User: What catches my eye at this site is a tryptophan on a strand, in the company of several arginines and acids. The target is the Tol-pal system-associated acyl-CoA thioesterase from Rhizobium, and the binder is an antibody Fv.
Target: MTSIEIPISGEITERVHRLTQRVYYEDTDFSGAVYHARYLHFMERARTDYFRCLGIIQSAVFDGPDGGLAFMVHRMEIDFKSPARMDDLVTVITRTQMAHGAKVIVDQEIWRDEQLLVAARVAIAVINRNGRPRRLPAELVKLLLG
Starting binder, heavy chain (HC) and light chain (LC): VH: EVKLLESGPGLVQPSQTLSLTCTVSGFSLTSYIMSWVRQPPGKGLEWIAAIKTSGTLLYNSALKSRLSINRDTSKSQVFLKMNSLQTEDTAIYFCTRLEKIISEYYWGPGTMVTVSS VL: DIQMTQSPPSLSASLGDKVTITCQASQDVDSNVAWYQQKPGKAPRQLIRYASLQALGTPSRFSGSGSGRDFSFSISNVASEDIASYYCLQDYSLYTFGAGTKLEIK

A model of the two together, with the target as the first chain:
Amino acid sequence: MTSIEIPISGEITERVHRLTQRVYYEDTDFSGAVYHARYLHFMERARTDYFRCLGIIQSAVFDGPDGGLAFMVHRMEIDFKSPARMDDLVTVITRTQMAHGAKVIVDQEIWRDEQLLVAARVAIAVINRNGRPRRLPAELVKLLLG
Amino acid sequence: EVKLLESGPGLVQPSQTLSLTCTVSGFSLTSYIMSWVRQPPGKGLEWIAAIKTSGTLLYNSALKSRLSINRDTSKSQVFLKMNSLQTEDTAIYFCTRLEKIISEYYWGPGTMVTVSS
Amino acid sequence: DIQMTQSPPSLSASLGDKVTITCQASQDVDSNVAWYQQKPGKAPRQLIRYASLQALGTPSRFSGSGSGRDFSFSISNVASEDIASYYCLQDYSLYTFGAGTKLEIK
Repeated sequence: MTSIEIPISGEITERVHRLTQRVYYEDTDFSGAVYHARYLHFMERARTDYFRCLGIIQSAVFDGPDGGLAFMVHRMEIDFKSPARMDDLVTVITRTQMAHGAKVIVDQEIWRDEQLLVAARVAIAVINRNGRPRRLPAELVKLLLG
Repeated sequence: EVKLLESGPGLVQPSQTLSLTCTVSGFSLTSYIMSWVRQPPGKGLEWIAAIKTSGTLLYNSALKSRLSINRDTSKSQVFLKMNSLQTEDTAIYFCTRLEKIISEYYWGPGTMVTVSS
Repeated sequence: DIQMTQSPPSLSASLGDKVTITCQASQDVDSNVAWYQQKPGKAPRQLIRYASLQALGTPSRFSGSGSGRDFSFSISNVASEDIASYYCLQDYSLYTFGAGTKLEIK
């Protein structure tokens, strides 16, 4: 019997990160539909794994030189188009729209099969350990833009 | 780097069979829907056929009786055959990669096919 | 098969104008419509997918909207490089292109 190897952090193909996630009982309200705030959690997990797949380990860069580096969401624009439901298998799509200066913008989508459920644009501030804006090192810009 | 390149006979005679090849690189044919689209000179785009990742074949209903699409995944090639050519089949034929959940699309440069005696 | 009725067949615009192109599907296709740009002698380029999502690299002046059967594509602040033919595509069931709209700058 051949086992299927599924990357725990998802994978990047052609500058797009894909992470498959199952909807669990804890994600839903009484009706069995996903409570809208849970989509933010799905997207956060996907952003974390996106950066990991790029080679950006957030704990390591936080402890890094020049006062450290962290990513902080400061704005999200979200369209909730259709609900996910208990036991659904959804795919979270993440890609960098822009990375420049102390700012990263990522576009994220949540799909069930060929149906778009959620679309979002996430603006991320780049900060040091003291919470002050910090410019992205050129190496990180290169990783983020592909 | 993703690349698609069509090749074909250029000039063919009416009633003959058209055979086109799309050679791809930079991705696996089992991961994406591959499609053929044609464009007669001065006219619009017409979808012809597709092969899904599963191997399922899709055809434009108006052309279906004359069409055959297949692939050789080991050679990274997609093939199109069209029987009983007529002058109205003169067009640029494009190979294209489709996936509904996709952030990037790809089209080949197209190959001109002229059906004339 | 699903038919896509695209209008207008041609447009003349001045630089800086906003133009709108429409497509109507013969049946409900949800949001399964894409918009393509084709410059003379070139392969088509996708600008909009899933009715309103920009394809990678699409300038912000290109937008799409609609669901169900009625779809619109707009170019704000038309530039000379926008001289092209534009096509809608439904991918809900099989694939169908609209007849196209040729944009010219006067």
What does the starting design do with that tryptophan?

Model: It approaches W111 from both chains. HC I101, in CDR-H3, lies against W111 and I93, while LC Y50, in CDR-L2, covers W111 and L116 and hydrogen-bonds to the backbone of L116. LC L53 also rests on L116. Charges surround this greasy patch: HC R97 pairs with the target's E14, HC K100 with E114, HC E104 with R15, and LC R49 with E109, although R49 also sits near the like-charged R95. HC Y32 hydrogen-bonds to E14, and HC V2 touches it. Residues are numbered sequentially along each chain. Both the structures and the verdicts on binding here are computed; none of them is a measurement.

User: The first round makes two mutations in CDR-H3, HC E99→Q and HC I102→M. Neither old residue has a lasting contact with the target. What happens?

Model: The pair is predicted to bind better than the start, so both mutations carry forward into the parent. M102 now reaches I93, R95, D107 and E109, while Q99 still touches nothing lasting. LC L56 also comes to rest on R95. Methionine's long, flexible side chain may explain the new contacts, but the round can't divide the credit between the two mutations.

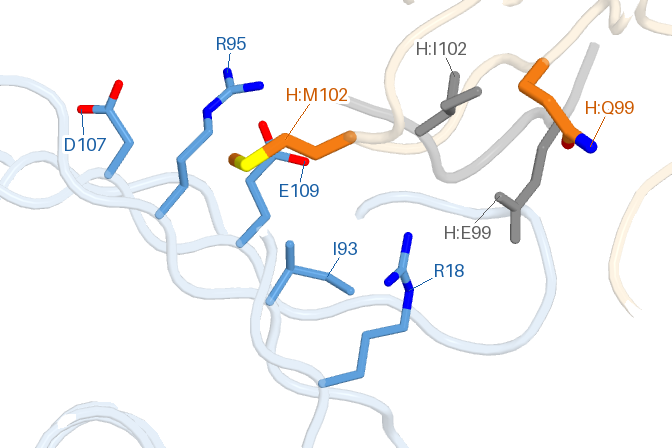
HC I102→M and HC E99→Q near target residues R18, I93, R95, D107 and E109, with the old side chains gray, the new ones orange and the target's residues blue. These views use one predicted model apiece and draw its polar contacts as dashes; the text follows the consensus of the predictions, so the two can differ.

User: Next come HC M102→R and LC Y50→V together. M102 has the contacts you just listed, and Y50 holds W111 and L116. Does the parent change?

Model: No. The double mutant underperforms the parent in silico. R102 touches V16 but sits close to R18 and R95, two positive charges facing a third, which is a plausible cost. V50 still touches W111 and L116 but loses the hydrogen bond to L116's backbone. HC I101 also trades I93 for T91. With both mutations made at once, neither can be blamed alone.

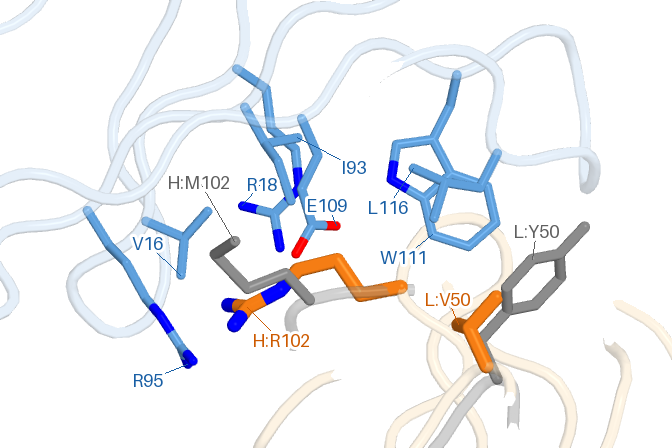
HC M102→R and LC Y50→V, drawn with target residues V16, R18, I93, R95, E109, W111 and L116.

User: Now a single mutation, HC I101→M. The isoleucine touches I93 and W111. What does methionine do there?

Model: The predicted effect is positive, and M101 joins the parent. It keeps W111 but no longer touches I93, so the contact list doesn't explain the gain. A flexible, unbranched side chain may suit the flat tryptophan better, but that is only an inference.

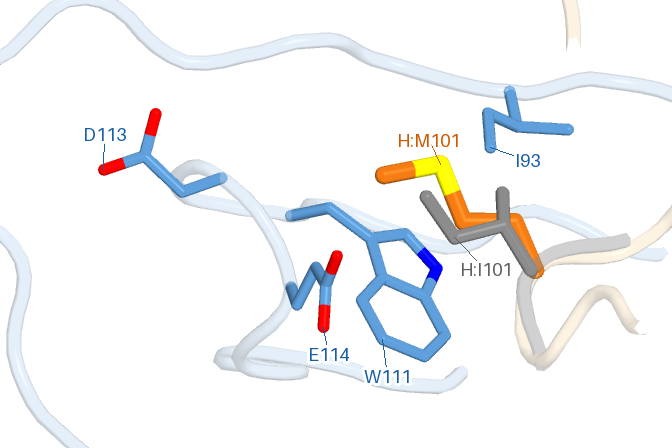
HC I101→M beside target residues I93, W111, D113 and E114.

User: The following round pairs HC K100→N with HC S103→R. K100 lies against W111 and E114 and forms a salt bridge with E114, while S103 only grazes V16 and R18. How does that fare?

Model: It outperforms the parent in silico, and both mutations are kept. N100 hydrogen-bonds to E114 and rests against it. The side chain of R103 hydrogen-bonds to E114's backbone and lies along the same residue. Nearby, M101 adds T91, M102 touches V16, and E104 forms a salt bridge with R95. An arginine beside an acid is a sensible match, though this round alone can't separate the two mutations.

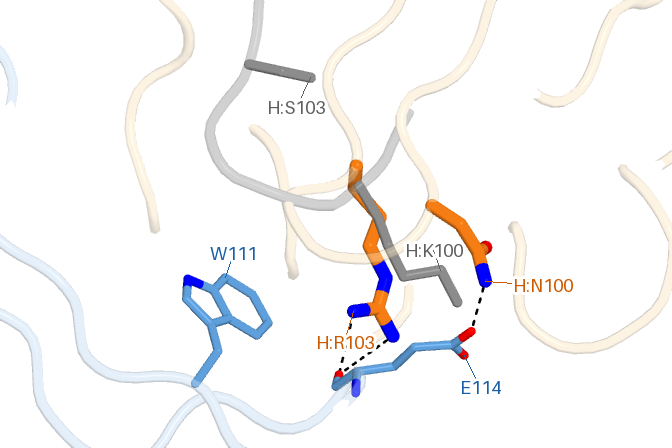
HC K100→N and HC S103→R near target residues W111 and E114, with the old binder laid onto the new pose.

User: What if HC N100 becomes Y while LC R49 becomes H? N100 is bound to E114; R49 pairs with E109 but crowds R95.

Model: A large predicted loss, so the parent stands. The model doesn't settle on a trustworthy placement for the complex, which leaves no new contacts to interpret. The cause stays open, and so does the question of which mutation matters more.

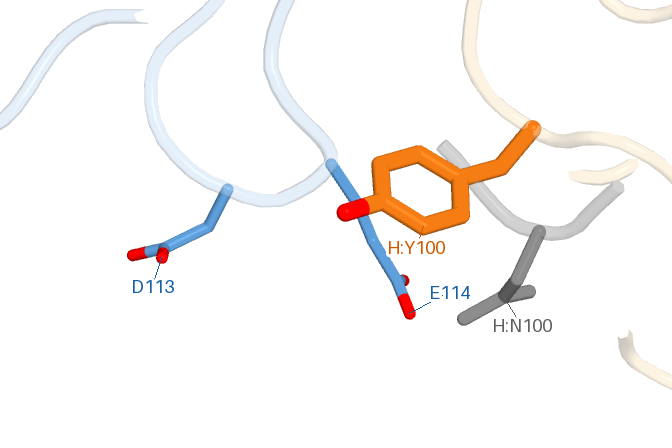
HC N100→Y beside target residues D113 and E114.

User: Then HC M101→T with LC S52→K. M101 rests on T91 and W111, and S52, in CDR-L2, just brushes K81.

Model: This pair is much less likely to bind, by the model, and it is not carried forward. Again there is no dependable pose to read. Threonine offers far less greasy surface for W111, and a lysine near K81 would set like charges together. Either could contribute, but the round doesn't say which.

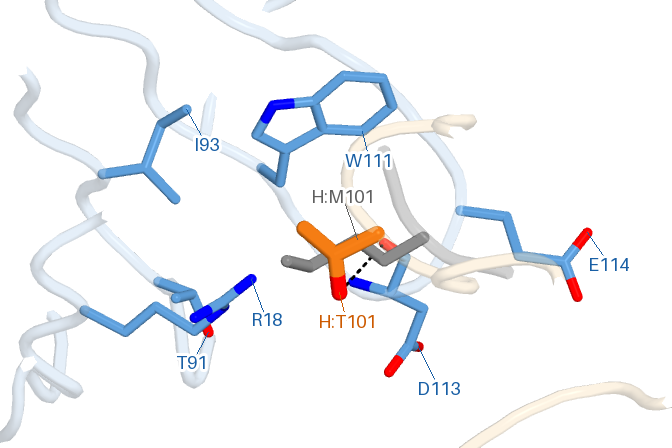
HC M101→T near target residues R18, T91, I93, W111, D113 and E114.

User: HC N100→K comes next, alone. It puts back the starting residue at a position that hydrogen-bonds to E114. Is that a step back?

Model: The prediction barely moves: the two rank about the same, and the parent keeps N100. K100 forms a salt bridge with E114 and still rests on it. R103 gains a salt bridge there too, and Q99 hydrogen-bonds to R18. Both side chains can satisfy E114, which may be why neither pulls ahead. There is a further lesson: this variant is the earlier parent plus only S103→R, so most of the gain from that paired round probably belongs to R103.

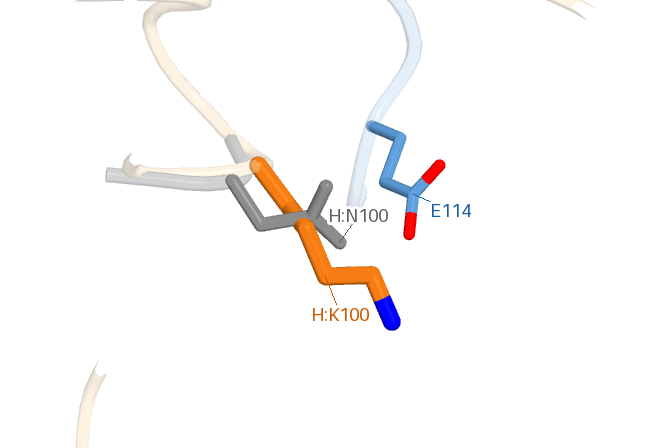
HC N100→K beside target residue E114.

User: How about HC E104→T? The glutamate, late in CDR-H3, forms a salt bridge with R95.

Model: It is predicted to bind worse, and E104 stays. T104 makes no lasting contact with the target. R103 swaps its packing against E114 for a salt bridge with it, which doesn't rescue the design. The likely reason is simple: threonine has no charge to offer R95.

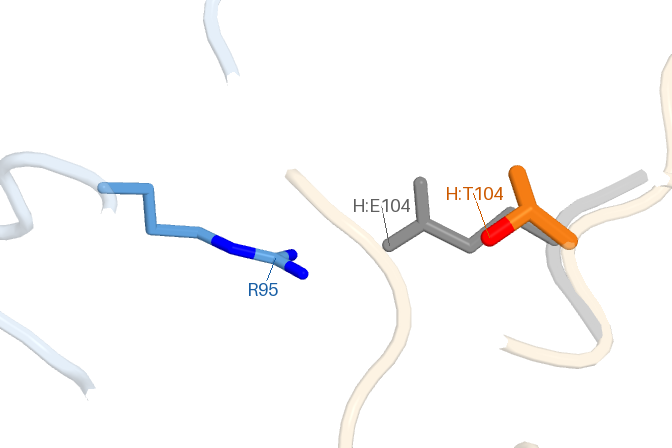
HC E104→T beside target residue R95.

User: And HC M102→L, one greasy residue for another? M102 now rests on V16 and I93.

Model: By the model, leucine is less likely to bind than the parent, so methionine remains. L102 touches the same two residues, and R103 makes the same swap at E114 as in the last round. The contacts don't really account for the loss; leucine's shorter, branched shape may simply fit less well.

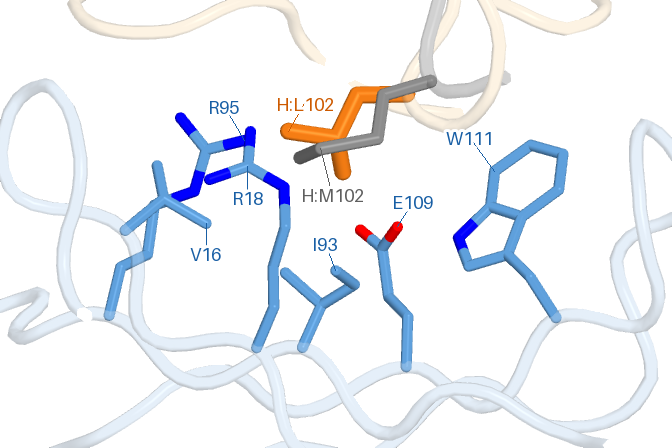
HC M102→L with target residues V16, R18, I93, R95, E109 and W111.

User: Same position, different chemistry: HC M102→H, again starting from V16 and I93.

Model: The predicted effect is strongly negative, and the parent is unchanged. H102 hydrogen-bonds to R18 and lies against R18, I93 and W111, but V16 is lost. Elsewhere, HC Y32 loses its hydrogen bond to E14, and R103 no longer rests on E114. A polar ring probably suits this greasy spot poorly, even with a new hydrogen bond.

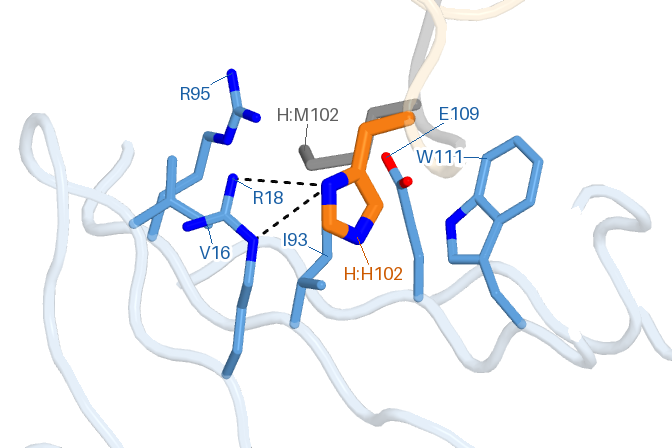
HC M102→H with target residues V16, R18, I93, R95, E109 and W111.

User: On the light chain, LC L53→F. The leucine in CDR-L2 touches W111 and L116. Does an aromatic ring help there?

Model: It is predicted to bind far worse, so L53 stays. F53 rests on A119 instead, giving up both W111 and L116, and R103 loses its packing on E114. The larger ring may be too bulky for leucine's place.

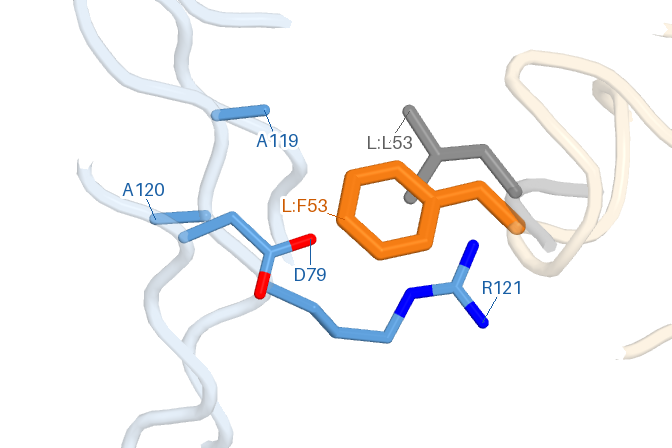
LC L53→F near target residues D79, A119, A120 and R121, with the old binder laid onto the new pose.

User: Next is LC Y50→T. In the current parent, Y50 lies against W111 and L116.

Model: A predicted loss, and the tyrosine is retained. T50 keeps W111 but drops L116. At E114, N100 loses its hydrogen bond, and R103 exchanges its backbone hydrogen bond and packing for a salt bridge. Threonine's smaller, non-aromatic side chain likely covers less of the greasy surface.

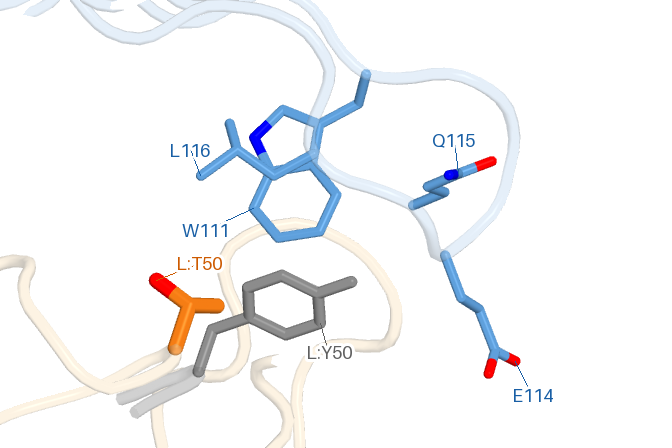
LC Y50→T beside target residues W111, E114, Q115 and L116.

User: Two at once again: HC R103→Y and LC L56→M. R103 holds E114, and L56 rests on R95.

Model: The pair underperforms badly in silico, and neither mutation is adopted. M56 still touches R95. Y103 turns to V16 and hydrogen-bonds to R18, leaving E114. N100 also leaves E114 for W111, M101 loses T91, and M102 adds D107 and Q108. Tyrosine lacks the positive charge that suits E114, but this round can't rule out a cost from M56.

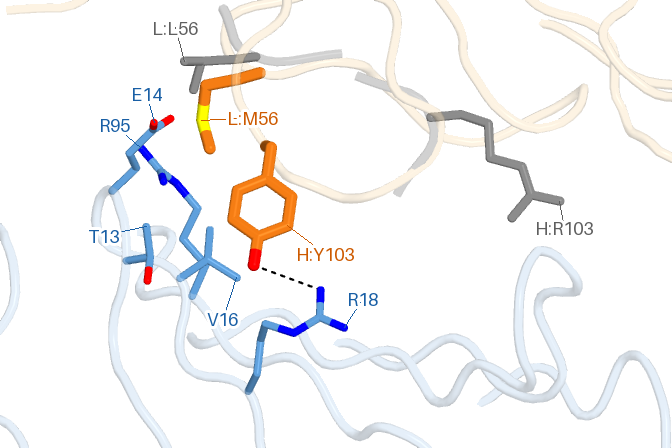
HC R103→Y and LC L56→M near target residues T13, E14, V16, R18 and R95, with the old binder laid onto the new pose.

User: HC R103→H alone, then. Does that clarify things?

Model: It does. This is another large predicted loss, now with LC L56 untouched, so R103 stays. H103 hydrogen-bonds to T13 and R18 and rests on V16 and R18. N100 again lets go of E114, M101 loses T91, and M102 spreads to D107, Q108 and E109. Replacing R103 is costly by itself in the model, probably because histidine is a weaker positive partner for E114.

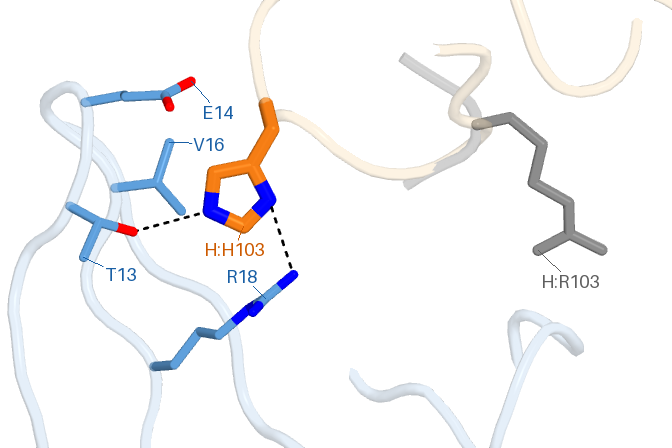
HC R103→H near target residues T13, E14, V16 and R18, with the old binder laid onto the new pose.

User: So which design comes out on top?

Model: The parent that carries HC E99→Q, K100→N, I101→M, I102→M and S103→R. It is predicted to bind far better than the start, with moderate confidence in its interface.
Best design, heavy and light chains: VH: EVKLLESGPGLVQPSQTLSLTCTVSGFSLTSYIMSWVRQPPGKGLEWIAAIKTSGTLLYNSALKSRLSINRDTSKSQVFLKMNSLQTEDTAIYFCTRLQNMMREYYWGPGTMVTVSS VL: DIQMTQSPPSLSASLGDKVTITCQASQDVDSNVAWYQQKPGKAPRQLIRYASLQALGTPSRFSGSGSGRDFSFSISNVASEDIASYYCLQDYSLYTFGAGTKLEIK

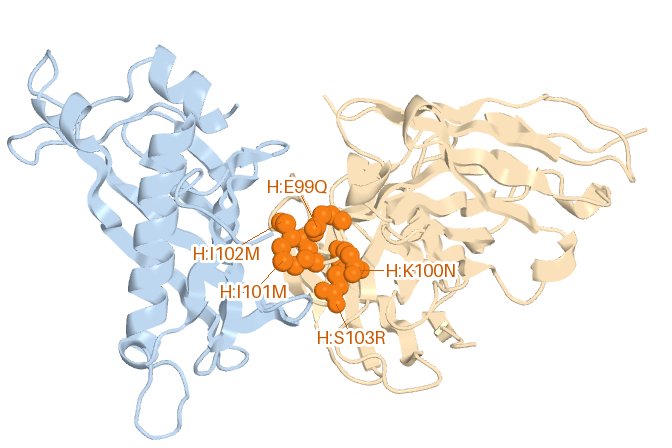
The whole final complex, with the target pale blue, the binder pale orange and the side chains that differ from the start shown as orange spheres.

User: What does this target want from a binder, then?

Model: The predictions favor a greasy center with matched charges around it. For W111 and its neighbors, they favor methionine at HC 101, tyrosine at LC 50 and leucine at LC 53. Threonine at LC 50 and phenylalanine at LC 53 each lose alone; threonine at HC 101 is tested only in a pair.

HC 102 favors a long, flexible, uncharged side chain. Leucine falls short, histidine falls much further, and arginine does poorly near R18 and R95, though it is tried only alongside another mutation.

E114 favors arginine at HC 103, where histidine alone is very costly. HC 100 is more forgiving, since asparagine and lysine rank alike; tyrosine fails there only in a pair. R95 favors an acid at HC 104.

HC R97 and Y32 at E14, and LC R49 at E109, look useful from their contacts, but no round tests any of them alone. The things to avoid are positive charge beside the target's arginines, lost charge opposite E114 or R95, and the assumption that a new hydrogen bond makes up for a lost fit.